# Side-chain swaps in a minibinder against a bacterial exonuclease domain-containing protein

The target was a bacterial exonuclease domain-containing protein, possibly a single domain of it.

Target sequence: MSFDPRRQQVVEQALQWINEKPVFLDTETTGLDKNAEIIEIAVIDQDGSTLFESFVRPYRPIPPDLTAIHQIENSMVKNAPTFPVVWASLRSLILDRKVAVYNAEFDLRMMRQSYEVYKLPWKERLSTFDVMKLYAAYRGQWDQARRAYRFFKLEEAGQSMNIPLPNSHRAADDARLTRALLYKIAGLNY

Starting binder sequence: MTYEELADALEDPDLTPEQRAARLRQYERDNPAFFRWFAEQGGEVHRRFLYERLDAAVRGEAGPAALKALRRMLADLEEIFRLSQ

Here is the predicted structure of the unmutated complex.
Amino acid sequence: MSFDPRRQQVVEQALQWINEKPVFLDTETTGLDKNAEIIEIAVIDQDGSTLFESFVRPYRPIPPDLTAIHQIENSMVKNAPTFPVVWASLRSLILDRKVAVYNAEFDLRMMRQSYEVYKLPWKERLSTFDVMKLYAAYRGQWDQARRAYRFFKLEEAGQSMNIPLPNSHRAADDARLTRALLYKIAGLNY
Amino acid sequence: MTYEELADALEDPDLTPEQRAARLRQYERDNPAFFRWFAEQGGEVHRRFLYERLDAAVRGEAGPAALKALRRMLADLEEIFRLSQ
Repeated sequence: MSFDPRRQQVVEQALQWINEKPVFLDTETTGLDKNAEIIEIAVIDQDGSTLFESFVRPYRPIPPDLTAIHQIENSMVKNAPTFPVVWASLRSLILDRKVAVYNAEFDLRMMRQSYEVYKLPWKERLSTFDVMKLYAAYRGQWDQARRAYRFFKLEEAGQSMNIPLPNSHRAADDARLTRALLYKIAGLNY
Repeated sequence: MTYEELADALEDPDLTPEQRAARLRQYERDNPAFFRWFAEQGGEVHRRFLYERLDAAVRGEAGPAALKALRRMLADLEEIFRLSQ
């Protein structure tokens, strides 16, 4: 492979993030807007093992069109814990850990929305690594109109890096794919 | 009995497992509304998640990091319960 200083800097950043021993988090949600809520969340440890995985009972029912994507039906979440209870358990496992996420701003916003719909104050600050931005820099496709590197969907990134892990739109699978992507960017086995 | 008193007992090296179990049973008896709320808000999976950690602490099998996390979890759940009333 030809020397590329930009790509080498991204590889070095990936190695640094891995050395900080992050967990990998992903959510599935009822949508993308201000009313969206988390319906599944998973946390994968640095070694690839599942630290946490739960369905989440949303305040509002899941729209049918999203069920077709992630295969999560209202019947699957009706007896699940609400997000504030899920968060109490999840936070206990990740105290003082860096959290790697594919599009971290989205998942952080979903956590806040899913907590605040119950009229509870969201006071959490997570230390996150955004793998979507790292991968965008790794690919290096400059978008002049936005003056930024093009972003790629997680499924697209996994396929381009020849990662055979499933793109099931289930939280644990997607968190594992995010982990594999970070390691692959670093030039490591996963 | 408060969650703080329970957590103190679970962290106390001078208590036996039997004494810690008795403290947990007392906390359960003293806080029936909290436990009804928790059952309604969390499924059987999350009840199991909490009790696996409580039981490990009762048996003296939880290290300092696990005890810290358990205290924080109890504090968070009790605050959520209180604010939801």

All structures and binding outcomes described here were computed, and none was measured.

## G43Y

The first candidate, G43Y, was predicted to diminish binding greatly. Binder G43 lay in a loop that grazed target N79, A80 and P81, and with tyrosine there the complex could not be modelled reliably. A loop so close to the target probably had no room for an aromatic ring, or needed the backbone freedom of glycine.

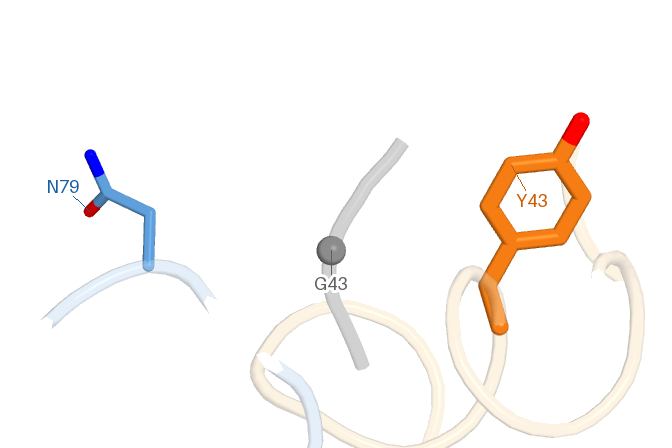
G43Y laid onto the earlier pose near target N79, with the old side chain in gray, the new one in orange and target residues in blue. Only one of the repeated predictions is pictured each time, with dashes for its possible hydrogen bonds; the text goes by what most predictions agree on, which may be fewer bonds.

## H46Y

With H46Y, the modelled interface deteriorated sharply. The histidine, in binder helix 4, had rested against target F52, P81 and V86 and hydrogen-bonded to target S54 and S89. The tyrosine candidate had no dependable placement, perhaps because the longer side chain overfilled this site.

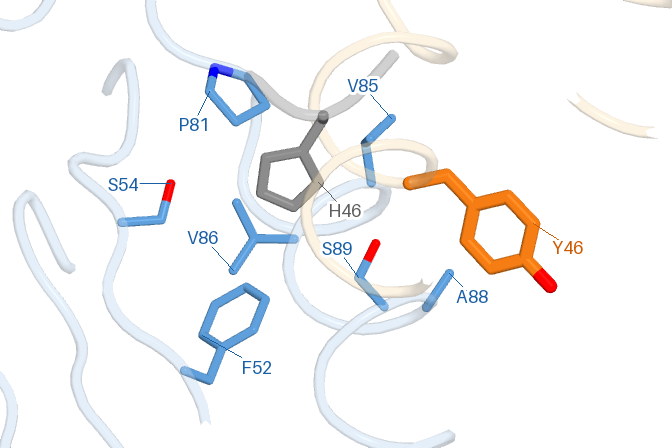
H46Y laid onto the earlier pose among target F52, S54, P81, V86 and S89.

## Q41N

Predicted binding was weaker after Q41N. In binder helix 3, the glutamine had hydrogen-bonded to target T82 and lain against target V85. Asparagine still touched T82, but bonded to it backbone to backbone and no longer reached V85. The amide apparently needed the extra methylene of glutamine to serve both neighbors.

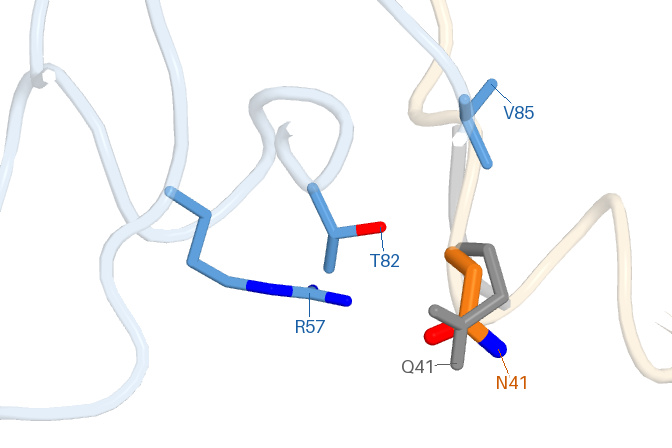
Q41N beside target R57, T82 and V85.

## Q41L + L77A

The pair Q41L + L77A was computed to be highly unfavorable, and no credible complex emerged. Leucine could not supply the side-chain hydrogen bond from binder Q41 to target T82. Alanine removed most of binder L77, which had covered target V85 and A88 from helix 5. Either loss could have been responsible.

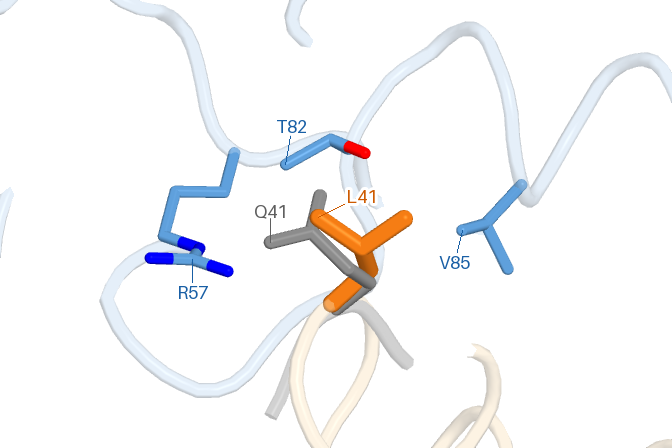
Q41L with target R57, T82 and V85.

## W37F + M73A

W37F + M73A made predicted binding much weaker and left the binder's position uncertain. Binder W37 had leaned on target V85, while binder M73 had only skimmed target A88, S89 and S92. Shrinking both hydrophobic side chains may have undermined the interface or the binder's own core, but their effects could not be separated.

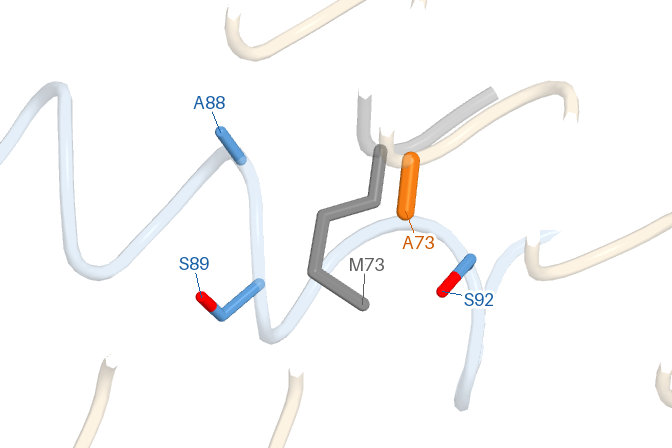
M73A opposite target A88, S89 and S92.

## L83Q

The modelled interface improved with L83Q, and this candidate became the baseline. Near the end of binder helix 5, leucine had touched target L120, whereas glutamine reached both K119 and L120. Binder E79 also gained contact with target L120, and binder I80 with target V85. The benefit may have come from this small resettling of the helix as much as from the amide itself.

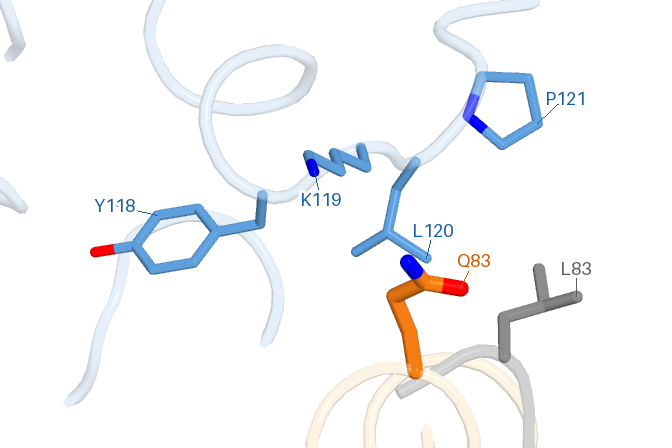
L83Q next to target Y118, K119, L120 and P121.

## G42A

G42A was predicted to diminish binding substantially. The glycine, in binder helix 3, had lightly brushed target N79, A80 and P81, and alanine instead brushed P81 and V85. Although binder A69 gained contact with target S92, binder E79 and I80 lost target L120, and I80 also lost V85. In this baseline, the added methyl seemed to nudge the binder enough to loosen helix 5.

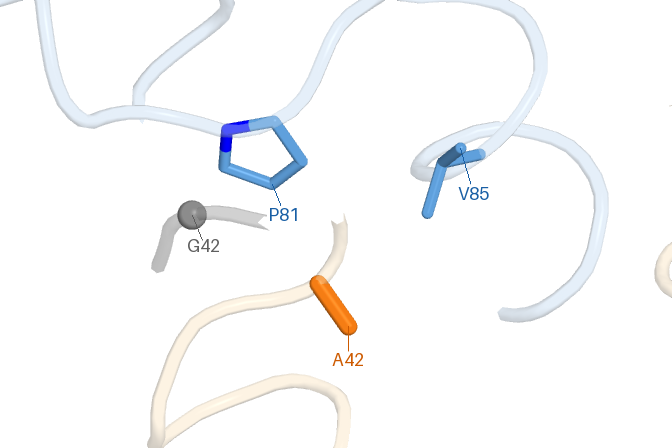
G42A near target P81 and V85, with the old binder laid onto the new pose.

## H46G

Predicted binding grew stronger with H46G, which was carried forward. In the current baseline the histidine had pressed against target P81 and V85; glycine scarcely reached P81, and the binder shifted on the target. Binder F38 met target V85, and binder E40 formed a salt bridge and a backbone hydrogen bond with target R57. Meanwhile, binder W37 and Q41 left V85, and binder F49 left target L93. Together with the tyrosine result, this suggested that bulk at position 46 obstructed a better fit.

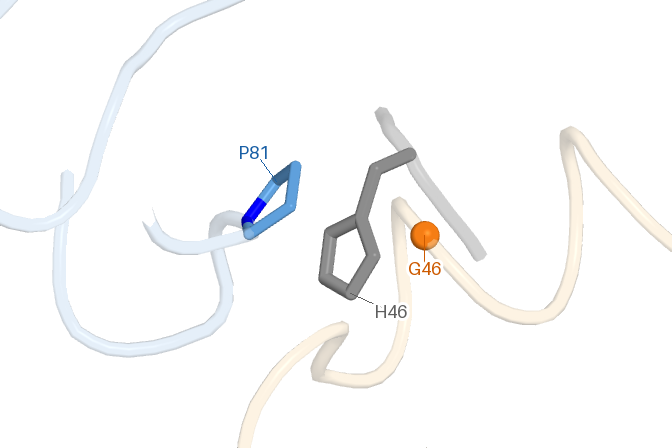
H46G beside target P81, with the old binder laid onto the new pose.

## F38N

The swap F38N was computed to be unfavorable. The phenylalanine in binder helix 3 had lain against target V85, which the smaller, polar asparagine hardly reached. The salt bridge from binder E40 to target R57 disappeared too, as did the contact of binder M73 with target A88. The ring may have helped both to cover the valine and to hold the surrounding helices in place.

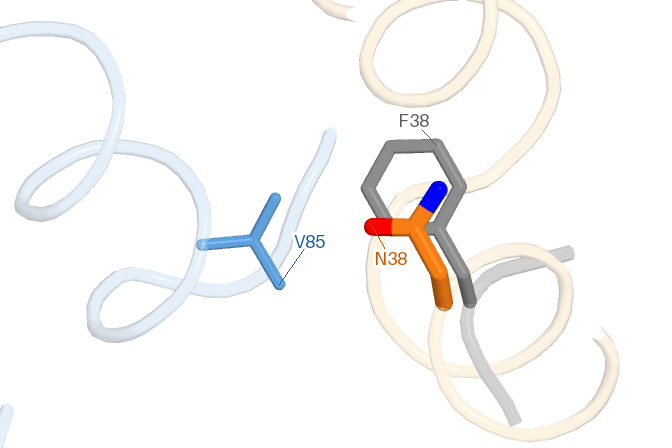
F38N facing target V85.

## A9D

A9D left predicted binding essentially unchanged and was not retained. Neither residue at this position in binder helix 1 engaged the target consistently. Elsewhere, binder R72 approached the similarly charged target R91, binder F38 lost target V85 and binder M73 lost target A88. Those particular contacts could evidently lapse at little computed cost.

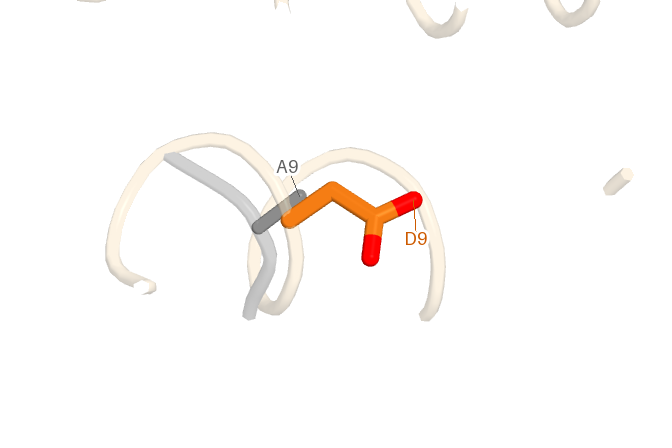
A9D, with no target residue close enough to be drawn.

## G42A + R47V

Together, G42A + R47V were predicted to boost binding, and both entered the baseline. Like the glycine before it, binder A42 only grazed target R57, N79, A80, P81 and V85. Position 47, in binder helix 4, had no lasting target contact as arginine or valine. Binder V45 gained contact with target N79, while binder F38 and M73 lost target V85 and A88, respectively.

These contacts did little to explain the gain, and neither swap could be credited alone. G42A had been costly earlier, so the shift that followed H46G, or the presence of V47, may have let the methyl fit.

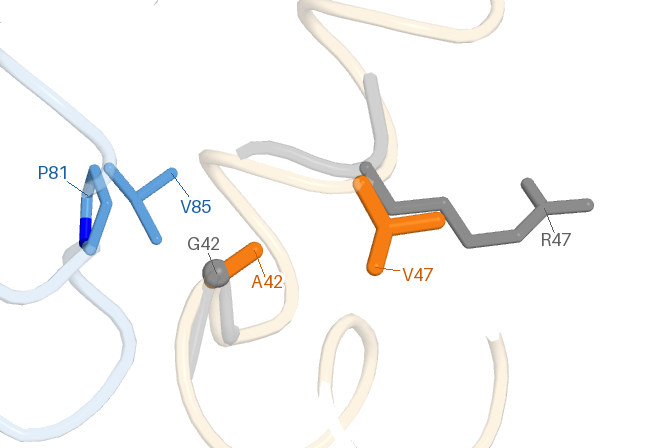
G42A + R47V, shown with target P81 and V85.

## A42S

The modelled interface deteriorated with A42S. Serine skimmed the same target residues as alanine, including P81 and V85, so the contacts offered no explanation. Possibly its hydroxyl found no partner beside these nonpolar side chains, or serine supported the binder helix less well.

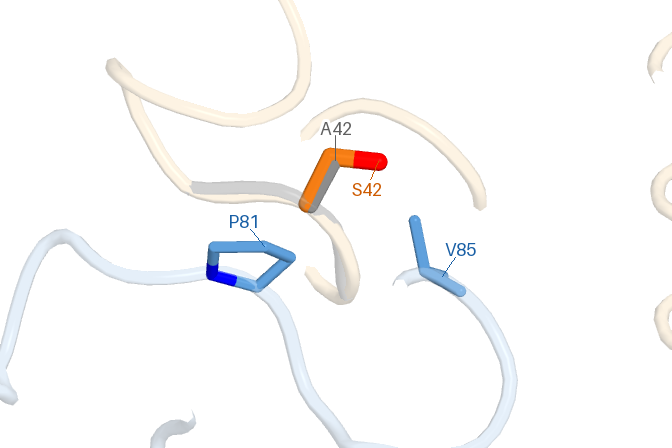
A42S near target P81 and V85.

## E40L

E40L was computed to be roughly neutral, and the baseline kept its glutamate. Leucine in binder helix 3 preserved the backbone hydrogen bond with target R57 but could not form the salt bridge. Binder Q41 also lost a hydrogen bond to target T82. The charge pair thus appeared dispensable, as exposed salt bridges often are.

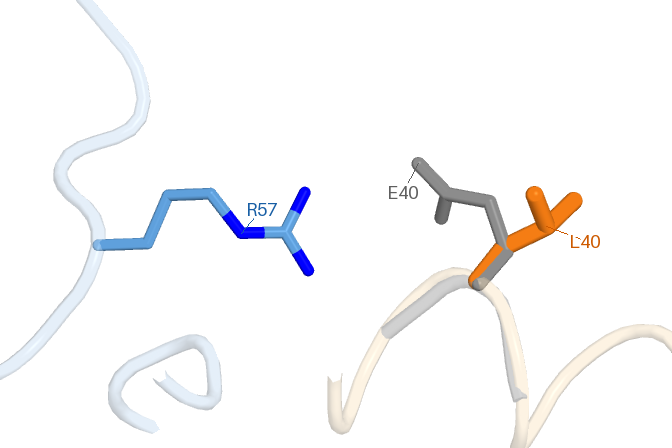
E40L alongside target R57.

## A42F

Predicted binding was far weaker with A42F. Where alanine had sat just within reach of target R57, the N79 to P81 loop and V85, phenylalanine yielded no trustworthy arrangement of the two chains. The gap was most likely too narrow for a ring.

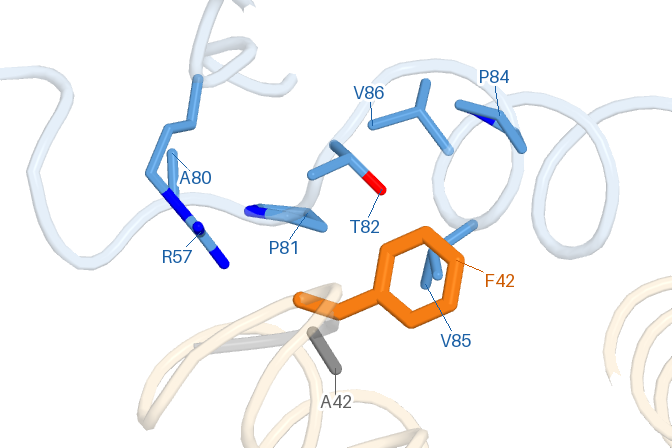
A42F laid onto the earlier pose among target R57, A80, P81, T82, P84, V85 and V86.

## Q83L

Reversing the earlier swap with Q83L made no appreciable difference to predicted binding, and glutamine stayed. Binder Q83 now touched target P121, while leucine touched both L120 and P121. The earlier advantage of glutamine therefore seemed to depend on the surrounding design, with no fixed need for a polar residue at this edge.

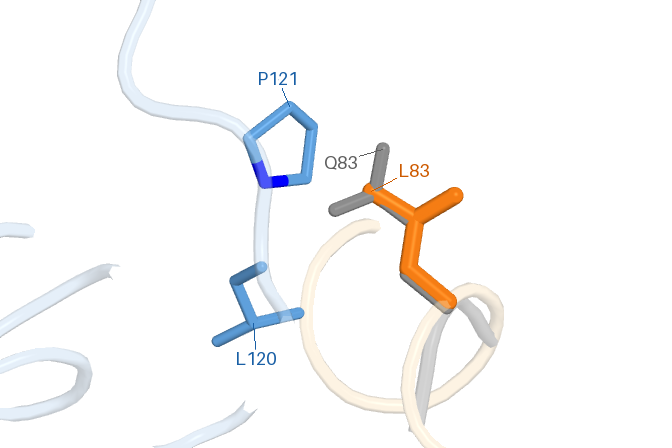
Q83L next to target L120 and P121.

## D76E + I80M

D76E + I80M, both in binder helix 5, were computed to be strongly unfavorable. Glutamate kept the salt bridge to target R91, but lay along that arginine instead of against target A88. Methionine kept target P84 and added L120. Binder M73 regained target A88, whereas binder R72 lost target S92 and binder Q83 lost target P121. The longer, more flexible side chains may have seated the helix less snugly, although neither was tested alone.

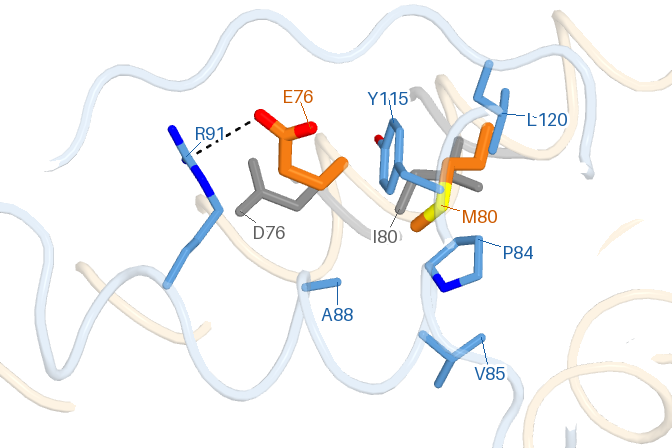
D76E + I80M with target P84, A88, R91 and L120.

## V45L

With V45L the modelled interface was about as good as before, and the swap was not adopted. Both residues, in binder helix 4, formed a backbone-to-backbone hydrogen bond with target N79 and touched target N79 and A80. Only valine also lay against target P81. The backbone bond probably mattered more than the exact shape of the aliphatic side chain.

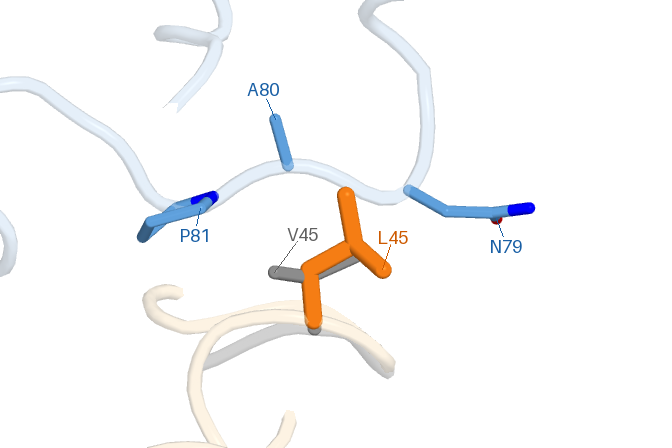
V45L against target N79, A80 and P81.

## The resulting design

The best design carried G42A + H46G + R47V + L83Q. Its predicted binding was much stronger than that of the starting binder, and its interface was modelled with confidence.

Final binder sequence: MTYEELADALEDPDLTPEQRAARLRQYERDNPAFFRWFAEQAGEVGVRFLYERLDAAVRGEAGPAALKALRRMLADLEEIFRQSQ

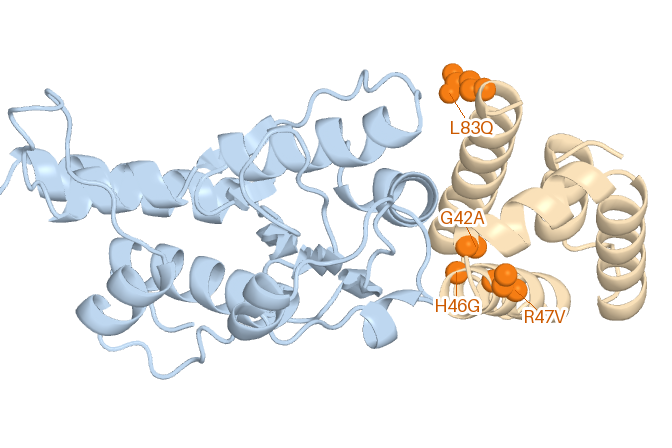
The whole final complex, with the target in pale blue, the binder in pale orange and side chains that differ from the start as orange spheres.

## What the predictions favored against this target

The predictions favored a close backbone approach to target R57 and the loop from N79 to T82. Binder E40 and Q41 made backbone hydrogen bonds with R57, Q41 also bonded to T82, and binder E44 and V45 paired with the backbone of N79. Glutamine was preferred to asparagine at position 41, while position 40 accepted leucine and position 45 took either valine or leucine. Small residues suited the neighboring binder positions: glycine at 43 and 46, and alanine at 42 in the company of G46 and V47.

The target helix running through P84 to S92 was met largely by hydrophobic side chains. Binder F49 lay against target F52 and S89, M73 against S89, L77 against V85 and A88, and I80 against P84. Binder D76 added a salt bridge to target R91 and contact with A88. Phenylalanine was favored over asparagine at binder position 38, and position 83, beside target P121, ultimately tolerated glutamine or leucine.

The predictions argued most clearly against large aromatic side chains at binder positions 42, 43 and 46, and less strongly against serine at 42. They also disfavored the paired swaps that trimmed L77 or M73 or lengthened D76 and I80, though the individual contributions remained unresolved.